# Swaps in a minibinder against a Myxococcota co-chaperone DjlA N-terminal domain-containing protein

Target sequence: MDVAERIKVIELIQAVIASDGVVAEEERAFLRRIVERFGLGTEYSEGHGDPSDAGRITSTLRALAPDVQARVMALLVDAAVADGRVRPQERAILLASAAALGIEADALEERISLRLKSSAPGG

Starting binder sequence: SEYRRMRRILRREGGVSEDIIRAAYEEYREFRRRNPGFSPARMSKIFMALALLGYLAHLARSQ

Backbone model:
């Protein structure tokens, strides 16, 4: 994965954090620290804190290679259902991601339902 | 447990190594410990962000 793709995935992580329009300073500092800890901040620059733009998730995801796009979509669904429910903010992230991949909302809801069954506590 | 959830996600989607999974879980646990007032919705975003980061770290190592 080249530097440009790494930057785009970091931007996607920022967009996920900012998806509900509220980004606490603790979340910003946390993101900076973990990007550095995992060696991903070589050319990372802070965003302006322009937040909660679902189009930013879409445009960032579309800049990734197609196989990475598919894996990121699947990973986001799994993460969103991990506690047995999908919150409105998580659903918004999933909808933006699905739109980027040309996945219809009905198909996304089926994926969420299937993963909720397999992600239930004890499963 | 949240470790098991993180591991399941990262192994399912990319075969991410145990050391990356453990590091991502440690960051999640530490963040939650330091910020006990964060709502479940906010903590869900942190969990999702760390899952993406673990996957990204795995991809970077594979290069």
């Amino acid at each position: 994965m080249d530097v440009a793709e790494r930057i785009k995935v970091i931007e996607l992580i920022q967009a996920v954090i900012a998806s509900d329009g509220v980004v606490a300073e603790e979340e910003r500092a946390f993101l900076r620290r973990i990007v550095e800890r995992f060696g991903l901040g070589t050319e990372y620059s802070e965003g302006h804190g322009d937040p909660s733009d679902a189009g930013r998730i879409t445009s960032t995801l579309r800049a990734l290679a197609p196989d990475v796009q598919a894996r990121v979509m699947a990973l986001l669904v799994d993460a969103a259902v991990a506690d047995g429910r999908v919150r409105p903010q998580e659903r918004a992230i999933l909808l933006a991601s699905a739109a980027a991949l040309g996945i219809e909302a009905d198909a996304l809801e089926e994926r969420i339902s299937l993963r909720l069954k397999s992600s239930a506590p004890g499963g | 447990s949240e470790y098991r959830r993180m591991r399941r996600i990262l192994r399912r989607e990319g075969g991410v190594s145990e050391d990356i999974i453990r590091a991502a879980y440690e960051e999640y646990r530490e963040f939650r410990r330091r910020n006990p007032g964060f709502s479940p919705a906010r903590m869900s975003k942190i969990f999702m962000a760390l899952a993406l980061l673990g996957y990204l770290a795995h991809l970077a190592r594979s290069q």

All structures and effects on binding were predicted by computation, and none was measured in the laboratory.

## Mutant 1: P40Q and K45M

P40Q and K45M, placed in the starting binder (the initial parent sequence), were predicted to weaken binding sharply. Both lay in binder helix 3. P40 had only grazed target R87, whereas K45 had formed salt bridges with target D20 and E27 and a hydrogen bond to the backbone of target I17. The mutant could not be positioned reliably, plausibly because methionine cannot replace those polar bonds. Neither swap was kept.

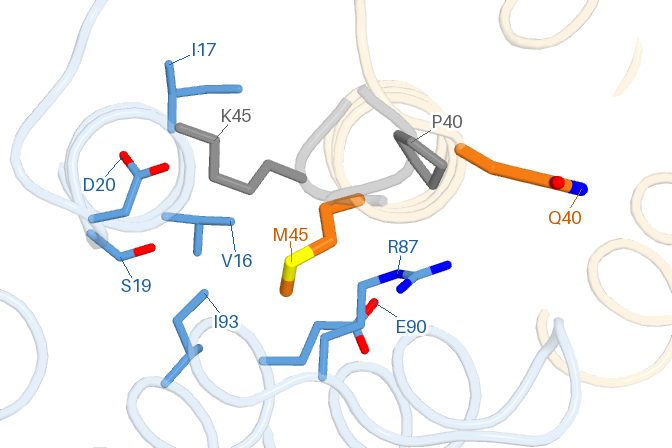
K45M and P40Q overlaid on the parent's pose near target I17, D20 and R87, with old side chains gray, new ones orange and target residues blue. Only one of the repeated predictions is pictured each time, with dashes for its possible hydrogen bonds; the text counts only contacts that most of the models share.

## Mutant 2: E26D and I46L

The E26D/I46L mutant was predicted to bind about as tightly as the parent sequence. In binder helix 2, the shorter aspartate lost the salt bridge from E26 to target R37. In helix 3, leucine retained the contact of I46 with target F30 and also reached target E27. Either the changes offset each other or neither mattered much, and the parent sequence stood.

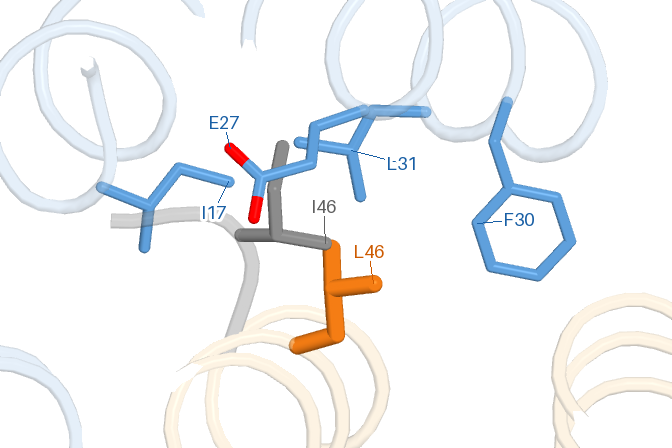
I46L among target I17, E27, F30 and L31.

## Mutant 3: I46M and F47W

Mutant I46M/F47W was classed as affinity-enhancing in the prediction. Binder M46 extended beyond target F30 to I17 and E27, as suits a long, flexible side chain. Binder W47 lay against target A79 and A82, as phenylalanine had, and added a hydrogen bond to the A79 backbone, which the indole NH makes possible. Either swap could have contributed, and both entered the parent sequence.

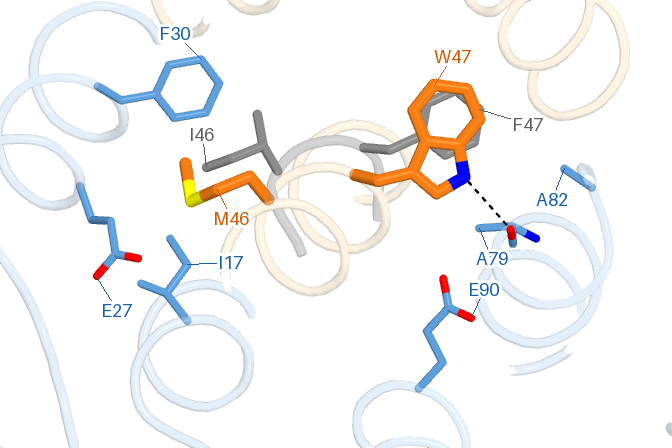
I46M and F47W with target I17, E27, F30, A79 and A82.

## Mutant 4: L10W and A23L

Introducing L10W and A23L shifted predicted binding very unfavorably. In binder helix 1, L10 had brushed target L75, and tryptophan found no lasting partner. In helix 2, L23 added target R37 to alanine's contact with target F38. However, binder W47 lost its hold on target A79, including the hydrogen bond, suggesting that the added bulk disturbed the fit elsewhere. Both swaps were discarded.

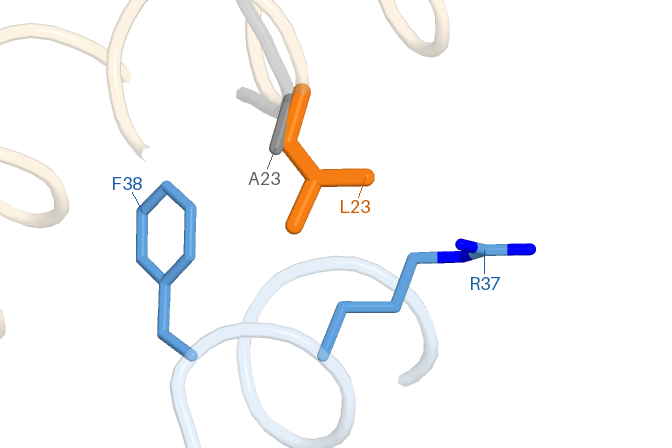
A23L beside target R37 and F38.

## Mutant 5: E26L and E27V

The modelled complex with the E26L/E27V mutant was far weaker than that of the parent sequence. Binder E26 had paired with target R37, and binder E27 with target R33 and R37. L26 had no persistent contact, and V27 rested against target F30, I34 and R37 without any salt bridge. Because mutant 2 had tolerated losing the E26 bridge, the charge at position 27 was the likelier cause. The parent sequence was retained.

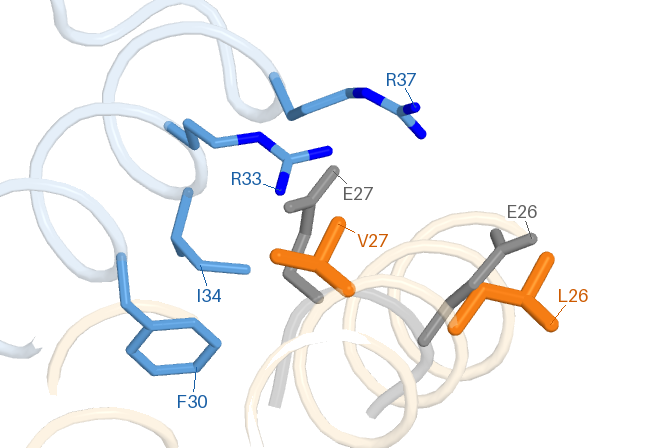
E27V and E26L facing target F30, R33, I34 and R37.

## Mutant 6: L52V and Q63L

Mutant L52V/Q63L was computed to be affinity-lowering. L52, in binder helix 3, had occupied a hydrophobic pocket lined by target L12, I13, V72 and L76, and the shorter valine no longer reached L12. At the binder's C terminus, glutamine and leucine alike only skimmed target M1. An underfilled pocket was therefore the more plausible explanation, and neither swap was carried forward.

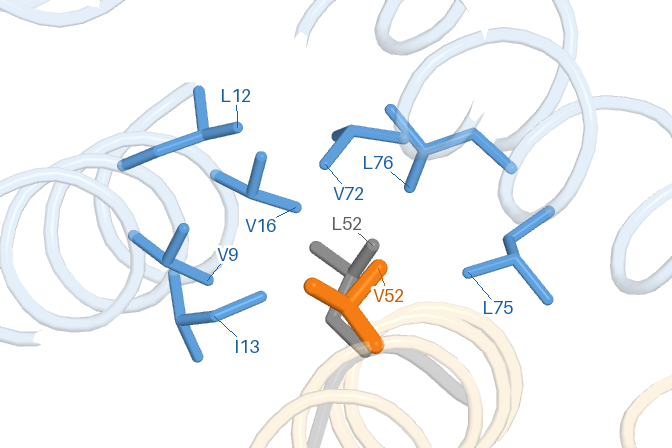
L52V among target L12, I13, V72 and L76.

## Mutant 7: E27R and R42L

In the parent sequence, E27R and R42L greatly reduced predicted binding, and no dependable binding arrangement emerged. Binder E27 had bridged to target R33 and R37, while binder R42, in helix 3, had bridged to target E27. The swaps removed these pairings and put a positive charge where it would probably be repelled by the target arginines. Both were dropped.

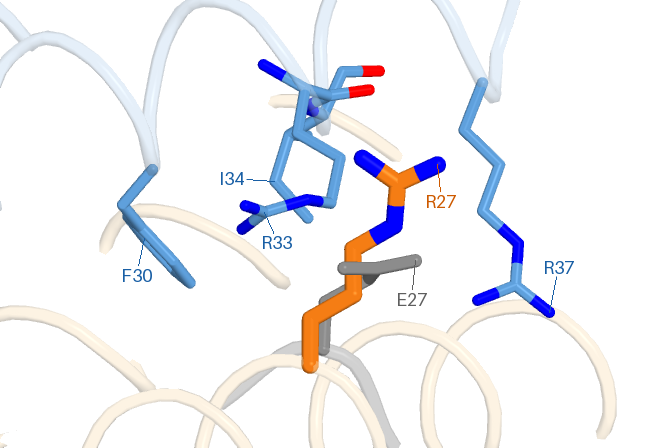
E27R overlaid on the parent's pose near target F30, R33, I34 and R37.

## Mutant 8: E13N and R42Q

The E13N/R42Q mutant was expected to form a tighter complex than the parent sequence. E13, in the loop after binder helix 1, had a salt bridge to target R115 and a backbone hydrogen bond to target R71, but sat near the like-charged target D78. Asparagine gave up those bonds, stayed against target A74 and L75, and hydrogen-bonded to D78. Binder Q42 lost the bridge to target E27, so relief of repulsion at D78 seemed the likelier benefit. Both swaps joined the parent sequence.

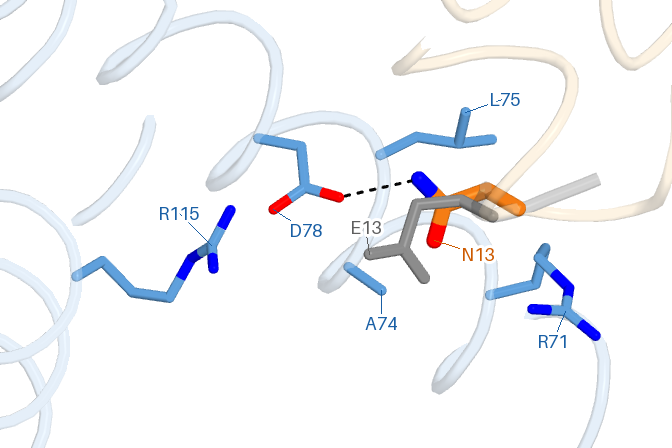
E13N with target R71, A74, L75, D78 and R115.

## Mutant 9: E27R and A60P

Mutant E27R/A60P was predicted to be strongly affinity-lowering. Binder R27 still touched target I34, but it lacked glutamate's salt bridges and stood near the positive target R37. The bridge from binder E26 to R37 also disappeared. Late in helix 3, A60 had lightly touched target R6 and L40, and proline did likewise with M1 and R6. Charge repulsion and proline's tendency to break helices may both have contributed, and neither swap was kept.

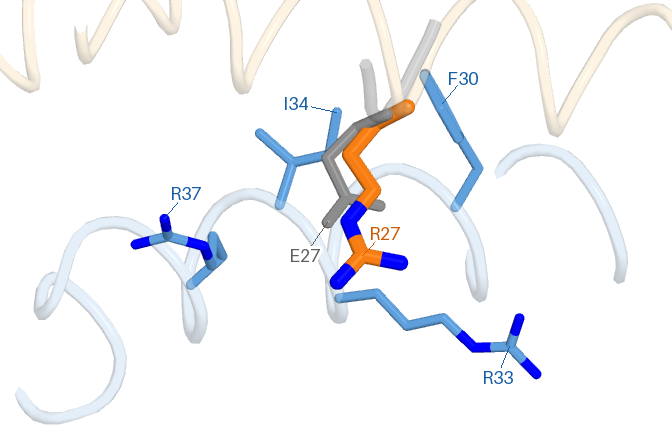
E27R facing target F30, R33, I34 and R37.

## Mutant 10: I20V and F31S

Adding I20V and F31S, both in binder helix 2, moved predicted binding in an unfavorable direction. V20 preserved isoleucine's contact with target F38. The ring of F31 had covered target E26, E27 and F30, of which serine retained only F30. Serine's new hydrogen bond to target R33 apparently did not make up for the lost surface. The parent sequence was unchanged.

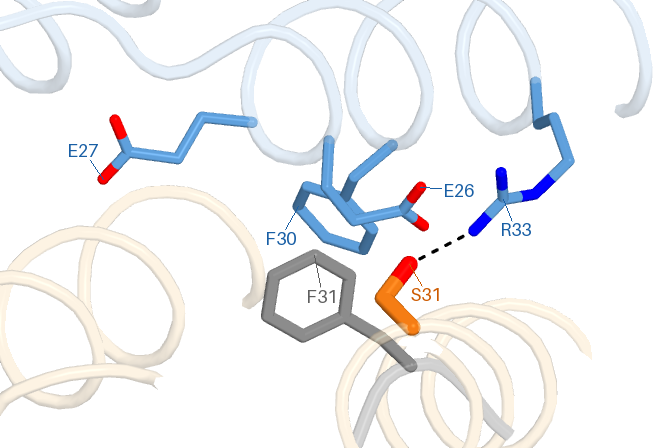
F31S near target E26, E27, F30 and R33.

## Mutant 11: I9V and A60V

The complex with the I9V/A60V mutant was modelled as tighter than that of the parent sequence. In binder helix 1, V9 kept isoleucine's contacts with target D78 and A79. V60 settled against target R6 and L40, which alanine had hardly reached, and binder N13 gained a hydrogen bond to the backbone of target L75. Fuller nonpolar contact at position 60 may have helped, although the swaps were not separated. Both were adopted into the parent sequence.

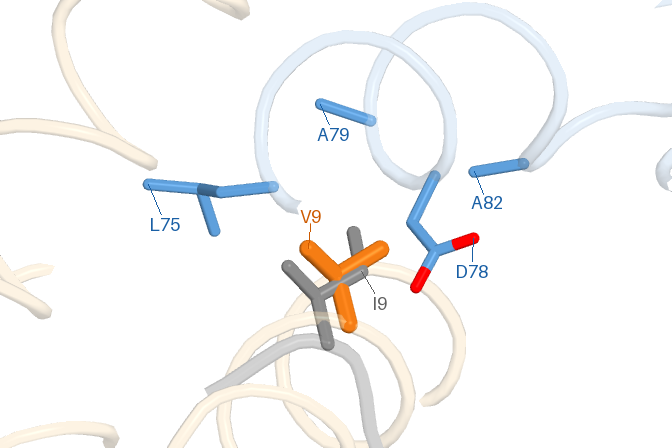
I9V beside target L75, D78, A79 and A82.

## Mutant 12: L52K and L56D

The prediction marked mutant L52K/L56D as severely affinity-lowering, with no reliable placement on the target. In binder helix 3, L52 had nestled among target L12, I13, V72, L75 and L76, and L56 against target M1, R6, V9, I10 and L40. Burying charges in this mostly hydrophobic surface would strip them of water at a high cost, which probably explained the result. The swaps were discarded.

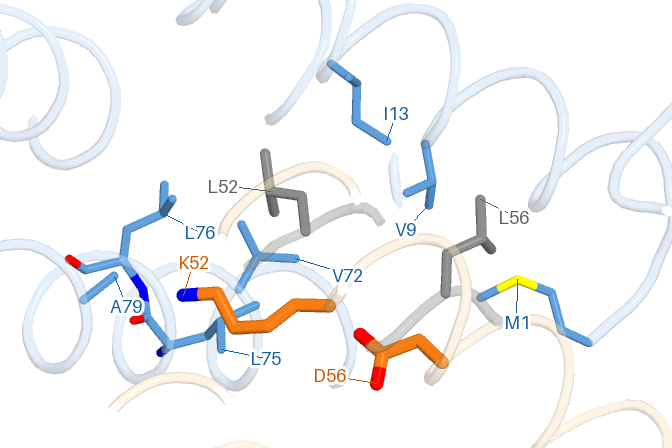
L52K and L56D overlaid on the parent's pose near target M1, V9, I13, V72, L75 and L76.

## Mutant 13: Q42R and S44A

Q42R and S44A, in binder helix 3, left predicted binding about where it was. Arginine restored the salt bridge to target E27, which glutamine had only grazed. A44 kept serine's contact with target E90 but not that with Q89. Together with mutant 8, this suggested that the bridge from position 42 was dispensable. The parent sequence kept Q42 and S44.

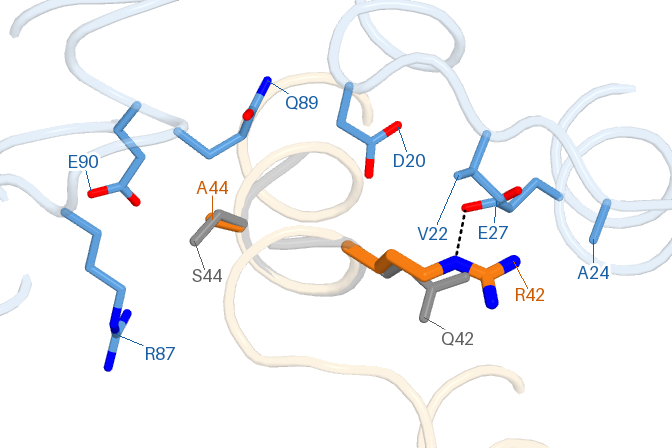
S44A and Q42R near target D20, E27, Q89 and E90.

## Mutant 14: F31V and S44A

The F31V/S44A mutant was predicted to bind less tightly than the parent sequence. Binder V31 touched target F30 but fell short of target E26 and E27, and binder A44 again lost target Q89. Since S44A had been tolerated alongside Q42R, the missing ring was the likelier cause, and a smaller hydrophobic residue seemed a poor substitute. Neither swap was retained.

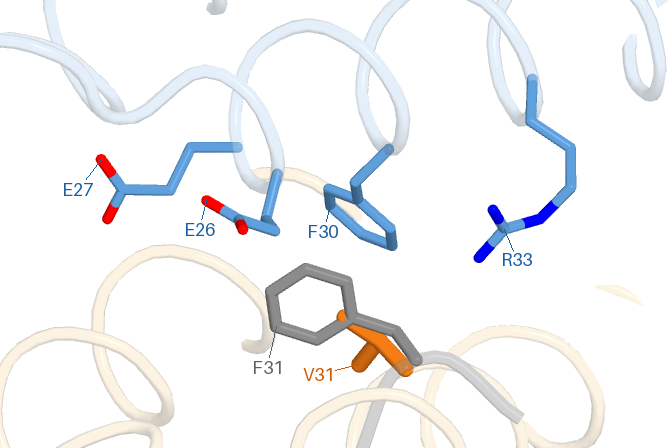
F31V near target E26, E27, F30 and R33.

## Mutant 15: A24L and Y28I

Mutant A24L/Y28I was computed to be strongly affinity-lowering. In binder helix 2, L24 added target I34 to alanine's contact with target F38, and I28 met target F30 more fully than tyrosine had. These gains did not explain the result. Elsewhere, binder N13 lost its bond to the target L75 backbone and binder F31 lost target E27, perhaps reflecting a shifted fit. Both swaps were dropped.

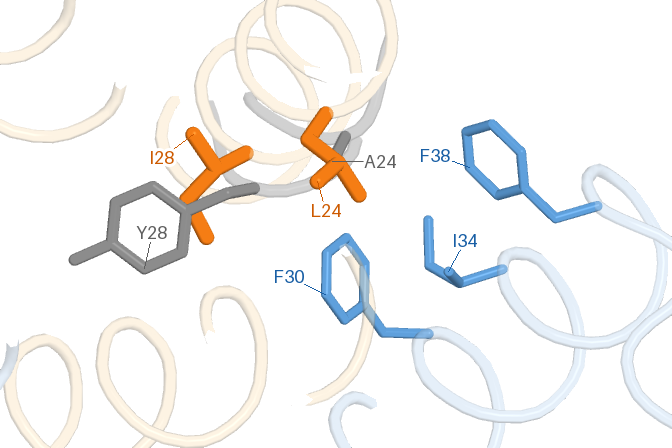
A24L and Y28I against target F30, I34 and F38.

## Mutant 16: R12N and F31Y

Placing R12N and F31Y in the parent sequence weakened predicted binding. R12, in binder helix 1, had formed a salt bridge with target D78, albeit near the like-charged target R115, whereas asparagine scarcely reached D78. Binder Y31 preserved the ring's contacts with target E26, E27 and F30. The lost bridge was the more evident cause, though a cost from the tyrosine hydroxyl could not be excluded. Neither swap was kept.

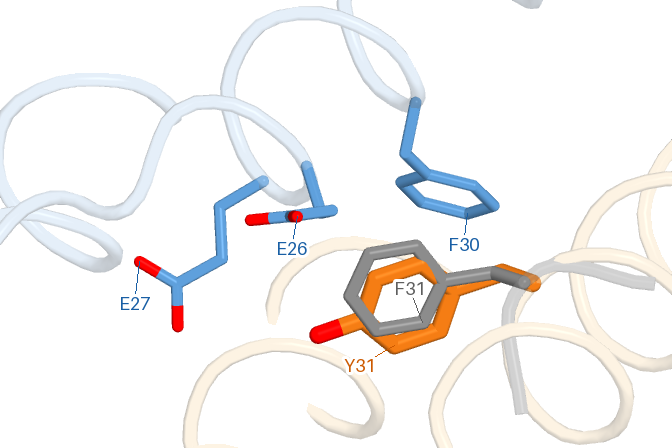
F31Y against target E26, E27 and F30.

## Mutant 17: K45L and L56I

The predicted complex with the K45L/L56I mutant was much weaker than that of the parent sequence. Binder K45 had bridged to target D20 and E27 and hydrogen-bonded to the backbones of target I17 and V22, while leucine touched only target Q89. Binder I56 kept target M1 and V9 but lost R6, I10 and L40. As in mutant 1, a nonpolar residue at position 45 apparently could not replace lysine, and the altered branching at 56 may have added to the loss. The parent sequence stood.

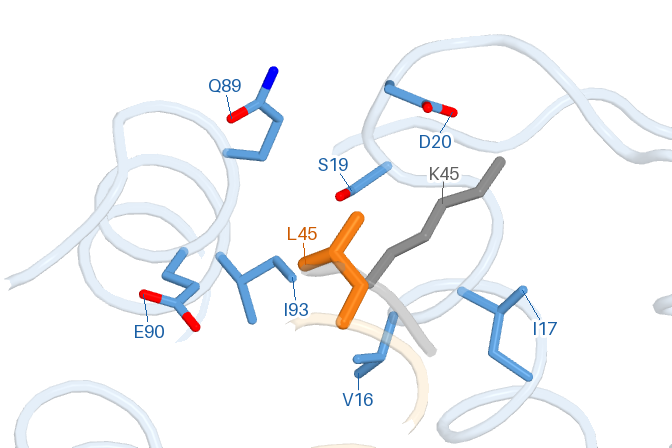
K45L near target V16, I17, D20 and Q89.

## Mutant 18: R12E and L52I

Mutant R12E/L52I was scored as affinity-lowering in the model. Binder E12 replaced the salt bridge to target D78 with a like-charge encounter. Binder I52 kept target I13 and L76 but lost L12, V72 and L75, suggesting that a beta-branched side chain, like valine earlier, fitted the pocket less well than leucine. Either swap could have been responsible, and both were discarded.

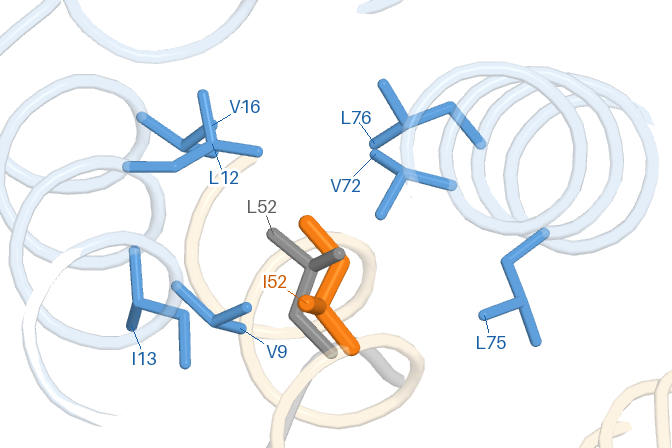
L52I among target L12, I13, V72, L75 and L76.

## Mutant 19: R8S and F31Q

R8S and F31Q together shifted predicted binding unfavorably. Position 8, in binder helix 1, had no lasting target contact with either side chain. Binder Q31 only skimmed target E26, F30 and R33, in place of phenylalanine's broad contact with target E26, E27 and F30. This again pointed to the loss of the ring, and the parent sequence was retained.

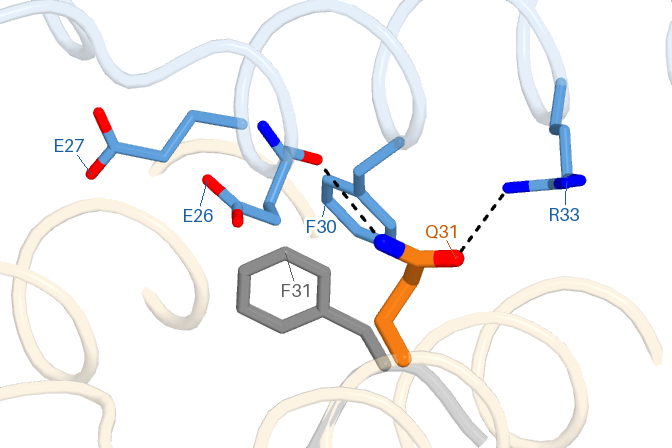
F31Q near target E26, E27, F30 and R33.

## Final design and target preferences

The best design was mutant 11, which carried I9V, E13N, R42Q, I46M, F47W and A60V. Its interface was modelled with confidence, and its predicted binding was far stronger than that of the starting binder.

Final binder sequence: SEYRRMRRVLRRNGGVSEDIIRAAYEEYREFRRRNPGFSPAQMSKMWMALALLGYLAHLVRSQ

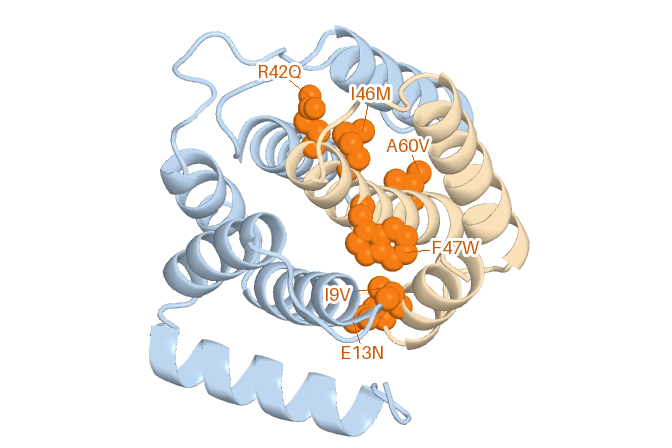
The final complex, with the target pale blue, the binder pale orange and side chains that differ from the start as orange spheres.

Because swaps were made in pairs, preferences at single positions remained inferences. The predictions favored a largely hydrophobic binder helix 3, with leucine at 52 against target L12, I13, V72, L75 and L76, and leucine at 56 against target M1, V9, I10 and L40. Binder M48, never varied, contacted target L76, I93 and L94. Gains accompanied methionine at 46 near target I17 and F30, tryptophan at 47 bonding to the target A79 backbone, and valine at 60 against target R6 and L40. In helix 2, phenylalanine was favored at 31, over target E26, E27 and F30.

Around this core, the predictions favored complementary polar groups: binder K45 for target D20, E27 and the nearby backbone, binder E27 for target R33 and R37, and binder R12 and N13 for target D78. The salt bridges from binder positions 26 and 42 appeared less important.

The predictions disfavored nonpolar residues at binder positions 27 and 45, positive charge facing target R33 and R37, and negative charge beside target D78. They also disfavored charged or beta-branched residues at 52 and 56 and non-aromatic residues at 31. Mutants that enlarged binder A23 or A24 to leucine fared much worse despite added contacts, so alanine remained the favored choice at those positions facing target F38.